A phenylalanine in one of the target's loops is the landmark of this binding site, an aromatic ring set among nonpolar and polar neighbors, with acidic residues elsewhere along the site. The target is a calcineurin-like phosphoesterase domain-containing protein from Pseudomonadota, possibly a single domain of it, and the binder is a helical minibinder of 76 residues. All structures and outcomes here are model predictions, and none has been checked by experiment.

Target sequence: MKIQLLSDTHGSPYTLHPEADVIAHAGDFGNGLAAMRQFQAACNEAGKPYVFVLGNHDYYHENMSDVRLKLRNEPYLRAGKTVQIDGRTFVGGTLFSNFRQHQVSAEQFEQNCNLAQVSVADFAYIFDYLPNSQNERRITPEDYVRLYNEEWAWIRRFRGAADTIVLTHFPPNAACTAPQFAESPLNPYFVNDVDLTGFAYWFAGHTHTAMDANIQGCRVVINPLGYPDEIGRNGYRDGCLIEV

Starting binder sequence: NEKEEELKELIEIIFRALRGFGNPYDMHEALIELAKHASEEEIKKAVEAVGKEKGLSKEEVEEFYKKVMKLMKEIK

Predicted complex (target, then binder):
């Protein structure tokens, strides 16, 4: 099976490869859902099966619970969802961030959350409902931890499944960090620290730095187009095919 | 001059990230560079220059300046 991987397209043009059996998009189609709908239309026009996750930007100016309900019957990967294509199982989700909650002191965890709260636009533009209410509020780093726990609890069930491909927006492992940002205090927001042992393939986005590496026996691939002013600088390969 | 252009570039990075069109890694590094090398007056001039280029109102420029200064204190 030949999978075309792309992510972080942010409304910029890309090509659908004629030899792709499946198009996999690791999220951040644009701000809000409109660019994701354009992606669906392009795949349908080309007669290409597709699977996707949403990135943080796809939720901008949206209510997260409303989006999840709206997309429930789509090939949108999230906790509790599998998609089967030609003998391969696709699982995933946005993954979000756990901010190293169980790896650092409570004080350091709080600092990680506070830095993200003030530094990352997600927490200004993404909304959800208060519990048992129709009133909206801005999403918080604590919501990201809850969502991470839900999505990881689902994904980890597929450890050891050789026919399974994992697709997330947030990268799974600290080795996905670009070298120039190795010491950034934002890394607990950007990448998680999942043990990848027993996973065969994991595709992701979010960092805007391309990679194709073996991490703990797992092939991890990130193929991000980037913002319009980043085009040509991220290592993006248009029509990137991964044979699985 | 060269410093003024460099400060405008840093302010542009912060502007894009705060609007959801830029990389938070780059914004954090830009804030560190401003804190090391720029006076409040130099930052205010750069914010005004970027605000003019982006078509911001006087109120929007002042709010943007206040946000930059607040973020610089908070990244310590």
């Amino acid at each position: 099976m030949k999978i075309q991987l792309l992510s972080d397209t942010h409304g910029s043009p890309y090509t659908l490869h004629p030899e792709a059996d499946v198009i996999a998009h690791a999220g951040d189609f644009g701000n809000g859902l409109a660019a994701m709908r354009q992606f669906q239309a392009a795949c349908n026009e080309a007669g290409k099966p597709y699977v996707f996750v949403l990135g943080n930007h796809d939720y901008y100016h949206e209510n997260m619970s409303d989006v999840r309900l709206k997309l429930r019957n789509e090939p949108y990967l999230r906790a509790g969802k599998t998609v089967q294509i030609d003998g391969r199982t696709f699982v995933g989700g946005t993954l979000f961030s756990n901010f190293r909650q169980h790896q650092v002191s409570a004080e350091q965890f709080e600092q990680n959350c506070n830095l993200a709260q003030v530094s990352v636009a997600d927490f200004a533009y993404i909304f959800d409902y208060l519990p048992n209410s129709q009133n909206e509020r801005r999403i918080t780093p604590e919501d990201y931890v809850r969502l991470y726990n839900e999505e990881w609890a689902w994904i980890r069930r597929f450890r050891g499944a050789a026919d399974t491909i994992v697709l997330t927006h947030f990268p799974p492992n600290a080795a996905c960090t670009a070298p120039q940002f190795a010491e950034s205090p934002l890394n607990p927001y950007f990448v998680n620290d999942v043990d990848l042992t027993g996973f065969a393939y994991w595709f992701a986005g979010h960092t805007h730095t391309a990679m194709d590496a073996n991490i703990q026996g797992c092939r991890v691939v990130i193929n991000p187009l980037g913002y319009p002013d980043e085009i040509g600088r991220n290592g993006y390969r248009d029509g990137c095919l991964i044979e699985v | 001059n060269e410093k003024e252009e460099e400060l405008k570039e840093l302010i542009e990075i912060i502007f894009r990230a705060l609007r959801g069109f830029g990389n938070p890694y780059d914004m954090h590094e830009a804030l560190i560079e401003l804190a090391k090398h720029a006076s409040e007056e130099e930052i205010k001039k750069a914010v005004e220059a970027v605000g003019k280029e982006k078509g911001l109102s006087k109120e929007e420029v002042e709010e943007f300046y206040k946000k930059v200064m607040k973020l610089m204190k908070e990244i310590k």

Each variant is built on the incumbent, the best design so far, and compared with it. The starting design is the first incumbent.

## Variant 1: Tyr25→Gln

One would expect the Tyr25→Gln variant, compared with the incumbent, to bind the target far more weakly. Tyr25, in the binder's second helix, nestles among the target's Phe181, Ser184, Leu186, Asn187 and Phe190 and hydrogen-bonds to Asn187. With glutamine there, no reliable binding arrangement emerges. Glutamine can form hydrogen bonds, but it probably cannot replace a broad ring between nonpolar side chains. Tyrosine stays.

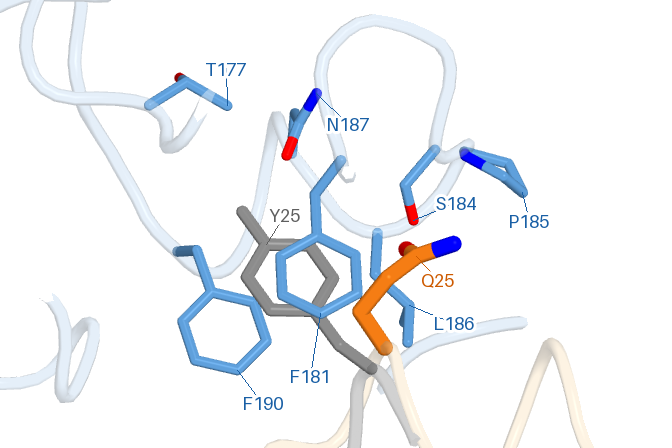
Tyr25→Gln, laid onto the earlier design's pose near the target's Phe181, Asn187 and Phe190, with the old side chain gray, the new one orange and target residues blue. Here and below, any dashes link polar atoms that lie close in one sampled model; the text follows the consensus of the predictions, so the two can differ.

## Variant 2: Tyr25→Ile

The change is Tyr25→Ile, and the binder's predicted hold on the target is much looser. Again the binder cannot be placed with confidence. Isoleucine is nonpolar, but it is short, branched and unable to hydrogen-bond through its side chain. Hydrophobicity alone appears insufficient for the space between the target's Phe181 and Phe190, and the substitution is dropped.

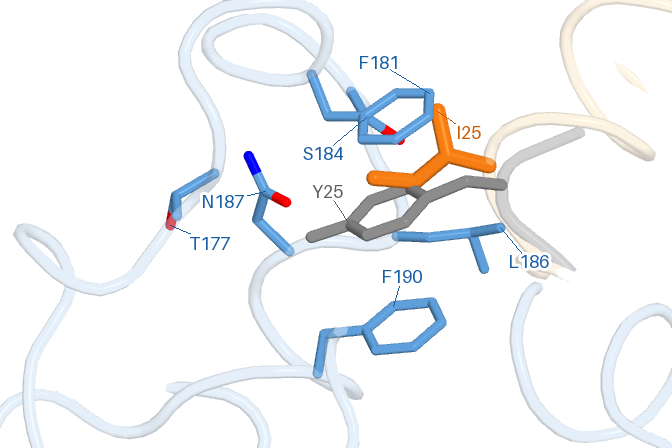
Tyr25→Ile, superimposed on the earlier design's pose, with the target's Phe181, Leu186, Asn187 and Phe190.

## Variant 3: Arg16→Asn and Met27→His

Following Arg16→Asn and Met27→His, the modelled complex shows severely impaired binding. Arg16, in the binder's first helix, forms a salt bridge with the target's Asp229, whereas the shorter, neutral asparagine makes no lasting contact. In the second helix, His27 rests against the target's Ser119 as methionine does, and farther along the binder Ile75 comes to meet the target's Val118. The lost charge pair is a plausible cause, though the histidine may share the cost. Neither substitution is kept.

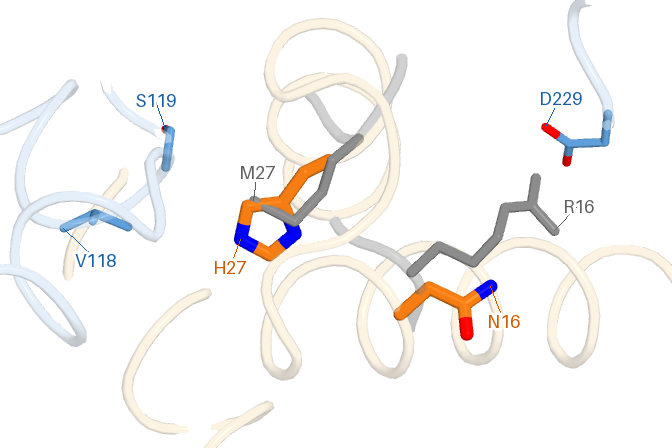
Arg16→Asn and Met27→His, with the target's Val118, Ser119 and Asp229.

## Variant 4: Leu18→Arg and Gly20→Val

Bearing Leu18→Arg and Gly20→Val, the binder is predicted to bind the target far less strongly. In the incumbent, the backbone of Leu18, in the first helix, hydrogen-bonds to the target's Tyr125, and that of Gly20, in the following loop, to the target's His57. The variant has no dependable pose. Glycine permits close approach and backbone angles that valine resists, so the loop may be distorted, but the arginine could also contribute. The incumbent stands.

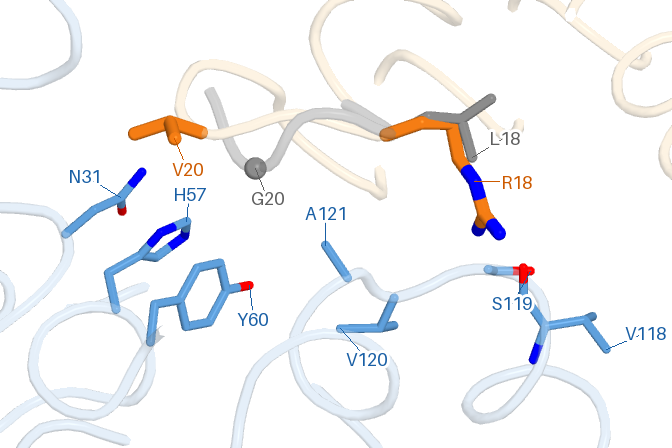
Leu18→Arg and Gly20→Val, laid onto the earlier design's pose near the target's His57, Tyr60 and Val118.

## Variant 5: Asn23→Asp and Tyr25→Met

With Asn23→Asp and Tyr25→Met, computed engagement of the target wanes sharply, and the binder's position becomes uncertain. Asn23, in the binder's loop, only grazes the target's Phe190, Tyr227 and Glu230, and aspartate would bring a negative charge near that glutamate. Methionine at position 25 supplies neither ring nor hydroxyl. Since losing the tyrosine is already very costly in other variants, this pair says little about the aspartate. Both are discarded.

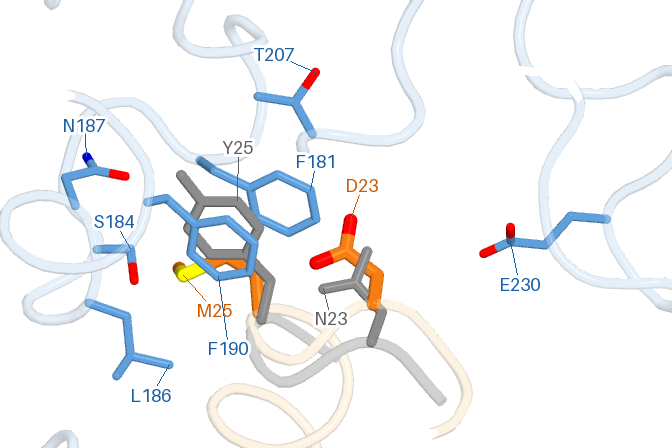
Asn23→Asp and Tyr25→Met, superimposed on the earlier design's pose, with the target's Phe181, Asn187, Phe190 and Glu230.

## Variant 6: Asn23→Asp and Pro24→Lys

In simulations of the complex, the variant with Asn23→Asp and Pro24→Lys is predicted to bind far less favorably than the incumbent. Pro24 opens the binder's second helix and lies against the target's Val120 and Phe190. Lysine would put a flexible, charged chain where a compact ring meets nonpolar surface, and the aspartate may be repelled by the target's Glu230. Either could explain why no trustworthy pose is found. Asn23 and Pro24 remain.

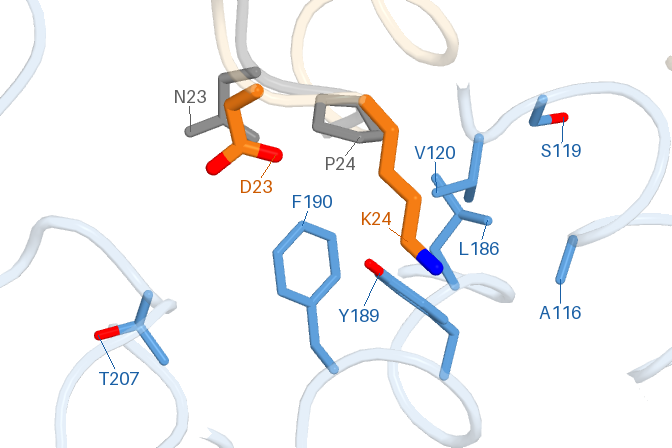
Asn23→Asp and Pro24→Lys, laid onto the earlier design's pose near the target's Val120, Leu186 and Phe190.

## Variant 7: Phe21→Ser

One would expect the Phe21→Ser variant to bind the target about as tightly as the incumbent. Phe21, in the binder's loop, merely brushes the target's Asn31 and Tyr227, and serine keeps a light touch on Tyr227. The ring seems to add little, a reminder that a large side chain near the target need not be an anchor. With no gain, the substitution is not adopted.

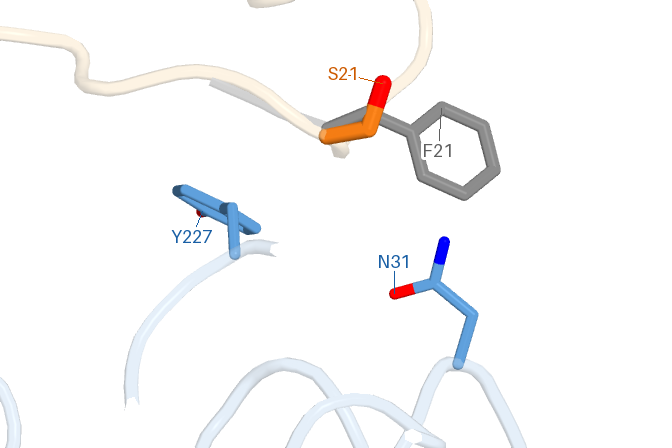
Phe21→Ser, with the target's Asn31 and Tyr227.

## Variant 8: Asp26→Pro and Met27→Leu

The changes are Asp26→Pro and Met27→Leu, and the predicted hold on the target is looser. Proline removes the binder's negative charge near the target's Glu230 and skims Phe181, while Leu27 keeps the contact with Ser119. Elsewhere, however, the binder's Leu18 loses its hydrogen bond to Tyr125, Pro24 leaves Val120, and Tyr25 leaves Leu186. One or both substitutions may shift the second helix enough to outweigh any relief from repulsion. Neither is carried forward.

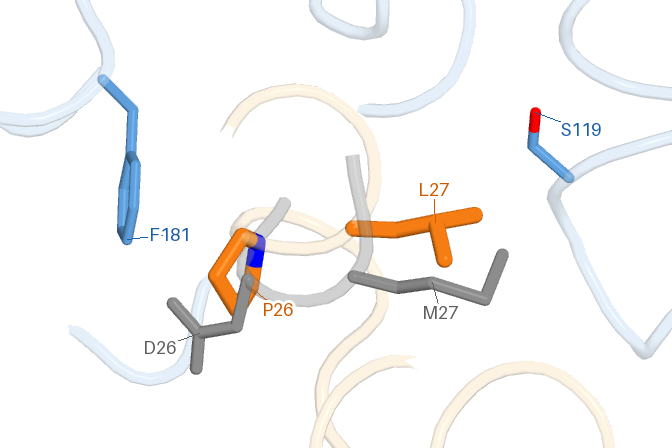
Asp26→Pro and Met27→Leu, with the target's Ser119 and Phe181.

## Variant 9: Arg16→Phe

Following Arg16→Phe, the complex shows impaired binding in the model. The salt bridge to the target's Asp229 disappears, and phenylalanine finds no steady partner. As a lone substitution, this supports the inference that the charge pair is useful and that nonpolar bulk cannot stand in for it. Arginine stays.

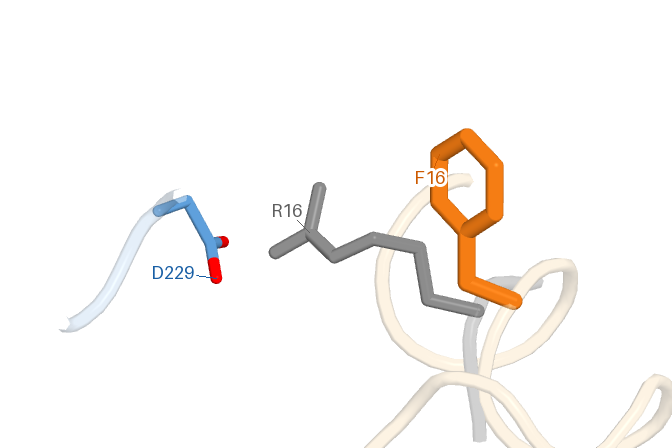
Arg16→Phe, with the target's Asp229.

## Variant 10: Tyr25→Phe

Bearing Tyr25→Phe, the binder is expected to bind the target much less strongly. Phenylalanine retains the ring and gives up only the hydroxyl, yet the prediction no longer settles on a credible pose. This points to the hydrogen bond with the target's Asn187. Taken with the glutamine and isoleucine results, it suggests that the position needs both a ring and a polar tip at the proper distance. Tyr25 is retained.

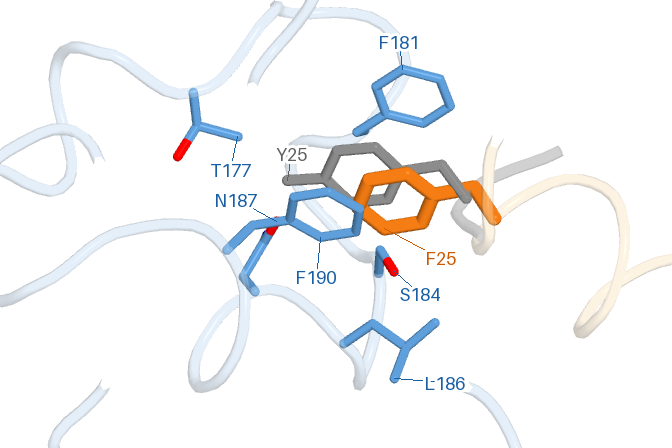
Tyr25→Phe, with the target's Phe181, Ser184, Asn187 and Phe190.

## Variant 11: Arg16→Lys and Asp26→Gly

With Arg16→Lys and Asp26→Gly, predicted engagement of the target wanes. Lysine preserves the salt bridge to the target's Asp229, and glycine removes the like charge near Glu230 without making a lasting contact, so the contacts do not explain the decline. Lysine may pair less well than arginine's broad guanidinium group, or glycine may loosen the second helix. The incumbent is unchanged.

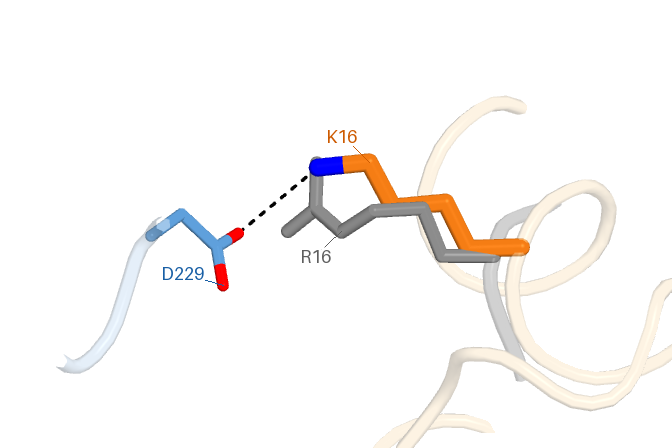
Arg16→Lys, with the target's Asp229.

## Variant 12: Gly20→Arg and Leu71→Arg

In simulations, the variant with Gly20→Arg and Leu71→Arg is computed to bind far less favorably than the incumbent. Arg20 trades glycine's backbone hydrogen bond to the target's His57 for contacts with Asn31, Tyr60 and His61, including a hydrogen bond to His61. In the binder's fourth helix, Arg71 lies against Val118 as leucine does and also bonds to its backbone, while Ile75 gains contact with the same valine.

Meanwhile the binder's Arg16 loses its salt bridge to Asp229, and His28 parts from Leu186. The new contacts seem to come at the price of displacing established ones, though neither arginine can be singled out. Both are dropped.

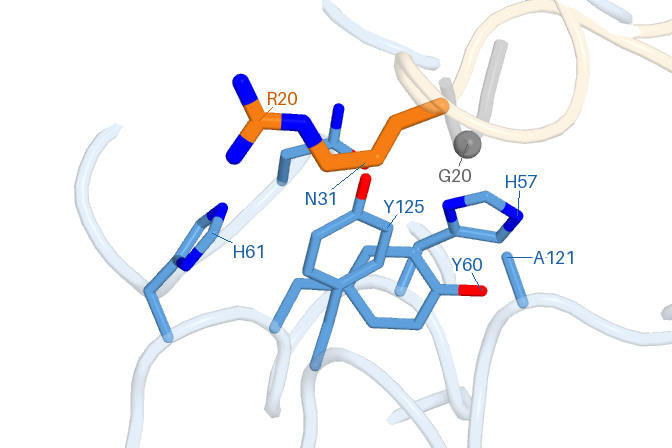
Gly20→Arg, with the target's Asn31, His57, Tyr60 and His61.

## Variant 13: Glu29→Phe and Lys67→Arg

One would expect the variant with Glu29→Phe and Lys67→Arg to bind the target more weakly than the incumbent. Glu29, in the second helix, lightly touches the target's Phe181, but the new ring makes no steady contact. In the fourth helix, Arg67 hydrogen-bonds to the backbone of the target's Val118, where lysine has no regular partner. That gain comes with the loss of the binder's Leu18 bond to Tyr125 and of the Tyr25 contact with Leu186, which may matter more. The pair is not kept.

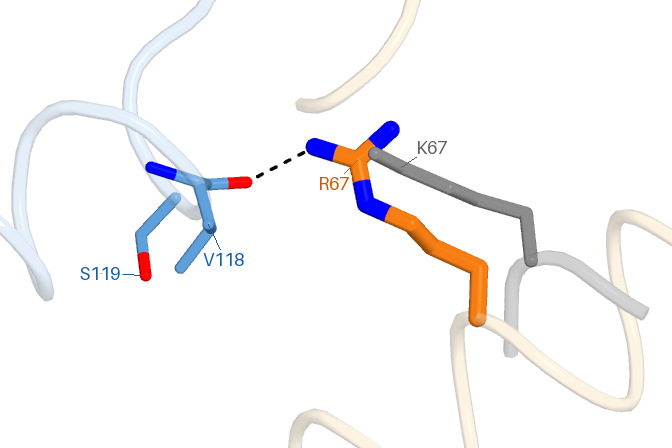
Lys67→Arg, with the target's Val118 and Ser119.

## Variant 14: Leu18→Met and Arg19→Val

The changes are Leu18→Met and Arg19→Val, and the modelled hold on the target is looser. Met18 only skirts the target's Ala121 and Tyr125, without leucine's backbone hydrogen bond to the latter. Val19, like the arginine it replaces, has marginal contact with Tyr125. Because the lost bond uses the backbone, the end of the first helix has probably moved, and either substitution could be responsible. Leu18 and Arg19 stay.

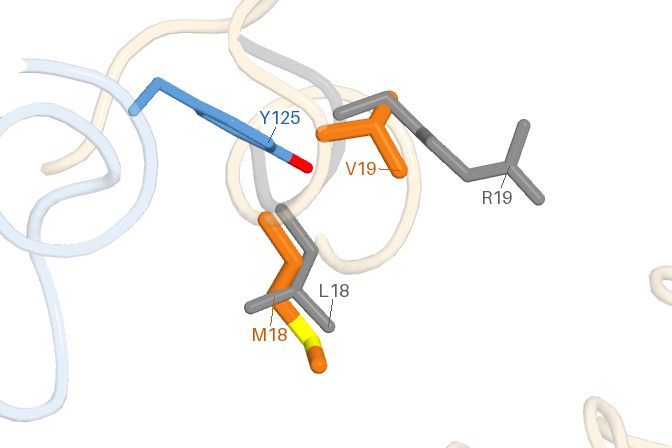
Leu18→Met and Arg19→Val, with the target's Tyr125.

## Variant 15: Leu18→Arg

Following Leu18→Arg, the complex is predicted to show impaired binding. Arg18 keeps the backbone hydrogen bond to the target's Tyr125 and adds a bond to the backbone of Val118, so the contacts alone do not account for the result. Confining a charge where leucine sat may cost more than the bond returns. The decline is milder than in variant 4, which suggests that Gly20→Val adds harm of its own there. Leucine is retained.

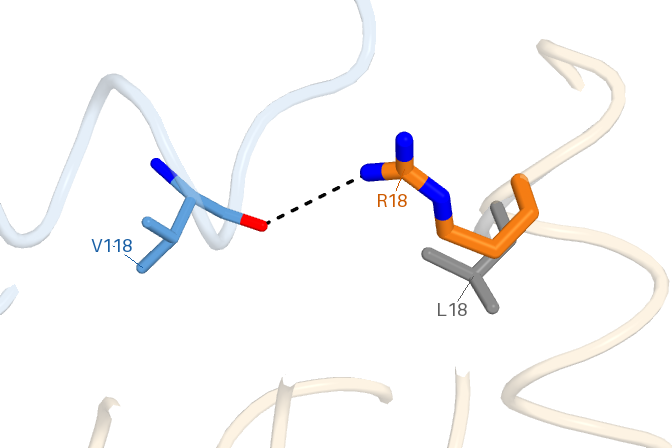
Leu18→Arg, with the target's Val118.

## Variant 16: Glu74→Met

Bearing Glu74→Met, the binder is predicted to bind the target more strongly. Glu74, near the end of the fourth helix, hardly reaches the target's Val118, whereas methionine settles against it. The binder's Lys67 also gains a hydrogen bond to the Val118 backbone. A flexible nonpolar chain plausibly suits this valine better than a carboxylate that prefers water. The variant becomes the incumbent.

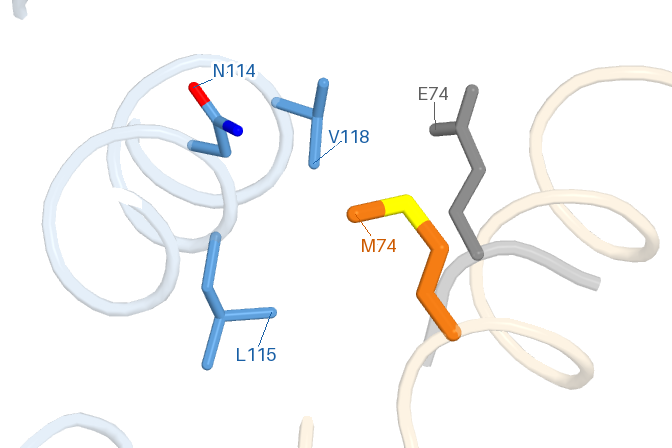
Glu74→Met, with the target's Asn114, Leu115 and Val118.

## Variant 17: Glu2→Ser and His28→Met

With Glu2→Ser and His28→Met added, computed engagement of the target intensifies. Position 2, in the first helix, has no steady target contact with either residue. In the second helix, the incumbent's His28 meets the target's Pro185 and Leu186, and methionine covers these and Leu115 too. The binder's Leu18 now rests on Ser119, Lys70 on Val118 and Met74 on Leu115, although Gly20 loses its backbone bond to His57.

A better fit to this largely nonpolar patch is the likeliest explanation, but no variant separates the two substitutions. Both join Met74 in the new incumbent.

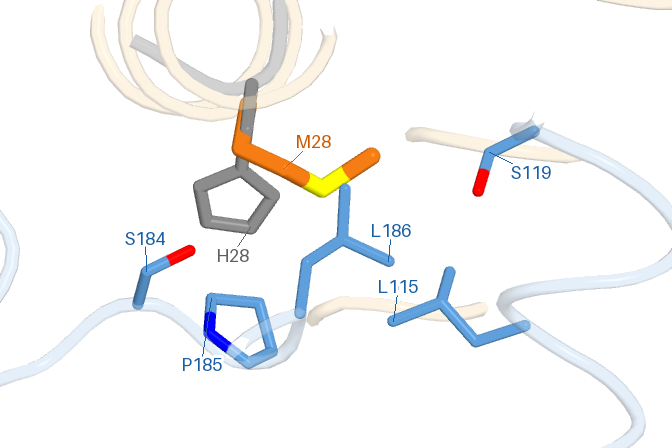
His28→Met, with the target's Leu115, Pro185 and Leu186.

## Variant 18: Gly22→Ile and Glu29→Arg

In simulations, the variant with Gly22→Ile and Glu29→Arg is predicted to bind less favorably than the incumbent. In the binder's loop, Ile22 has only the faint contact with the target's Tyr227 that glycine has in this incumbent. Arg29 lies against Phe181 more fully than glutamate does. These contacts do not explain the loss, though a branched residue may strain a loop shaped around glycine. Neither substitution is adopted.

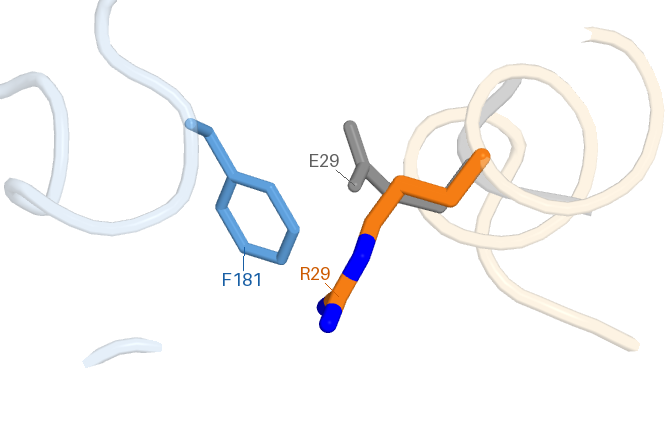
Glu29→Arg, with the target's Phe181.

## What the target wants

The best design is variant 17, which carries Glu2→Ser, His28→Met and Glu74→Met. It has a confidently modelled interface and is predicted to bind far better than the starting design.

Final binder sequence: NSKEEELKELIEIIFRALRGFGNPYDMMEALIELAKHASEEEIKKAVEAVGKEKGLSKEEVEEFYKKVMKLMKMIK

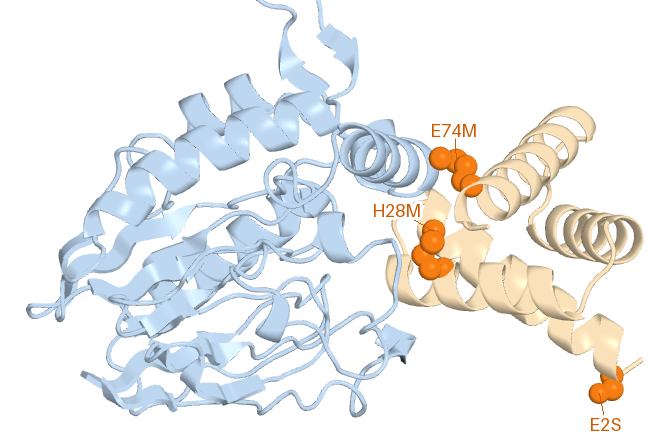
The whole final complex, with the target pale blue, the binder pale orange and the side chains that differ from the start as orange spheres.

Above all, the predictions favor tyrosine at binder position 25, with its ring against the target's Phe181 and Phe190 and a hydrogen bond to Asn187. Even phenylalanine does not substitute. They also favor arginine at position 16, opposite the target's Asp229. Pro24, against Phe190, and Asn23, hydrogen-bonded to Glu230 in the final model, are prudent to keep, although neither is varied alone.

The predicted gains lie around the target's Leu115, Val118, Pro185 and Leu186, where flexible nonpolar side chains appear to fit: methionine at binder position 74 and probably at 28. The binder's Leu18, Met27 and Leu71 meet the nearby Ser119, while Lys67, Lys70 and Leu71 gather around Val118.

The predictions argue against arginine at position 18 and, less certainly because the substitutions come in pairs, against bulk at Gly20 or Gly22 and proline or glycine at Asp26, despite its like charge near the target's Glu230. Position 21 tolerates a small polar residue. Extra hydrogen bonds alone do not bring better predicted binding, especially when they come with the loss of existing contacts.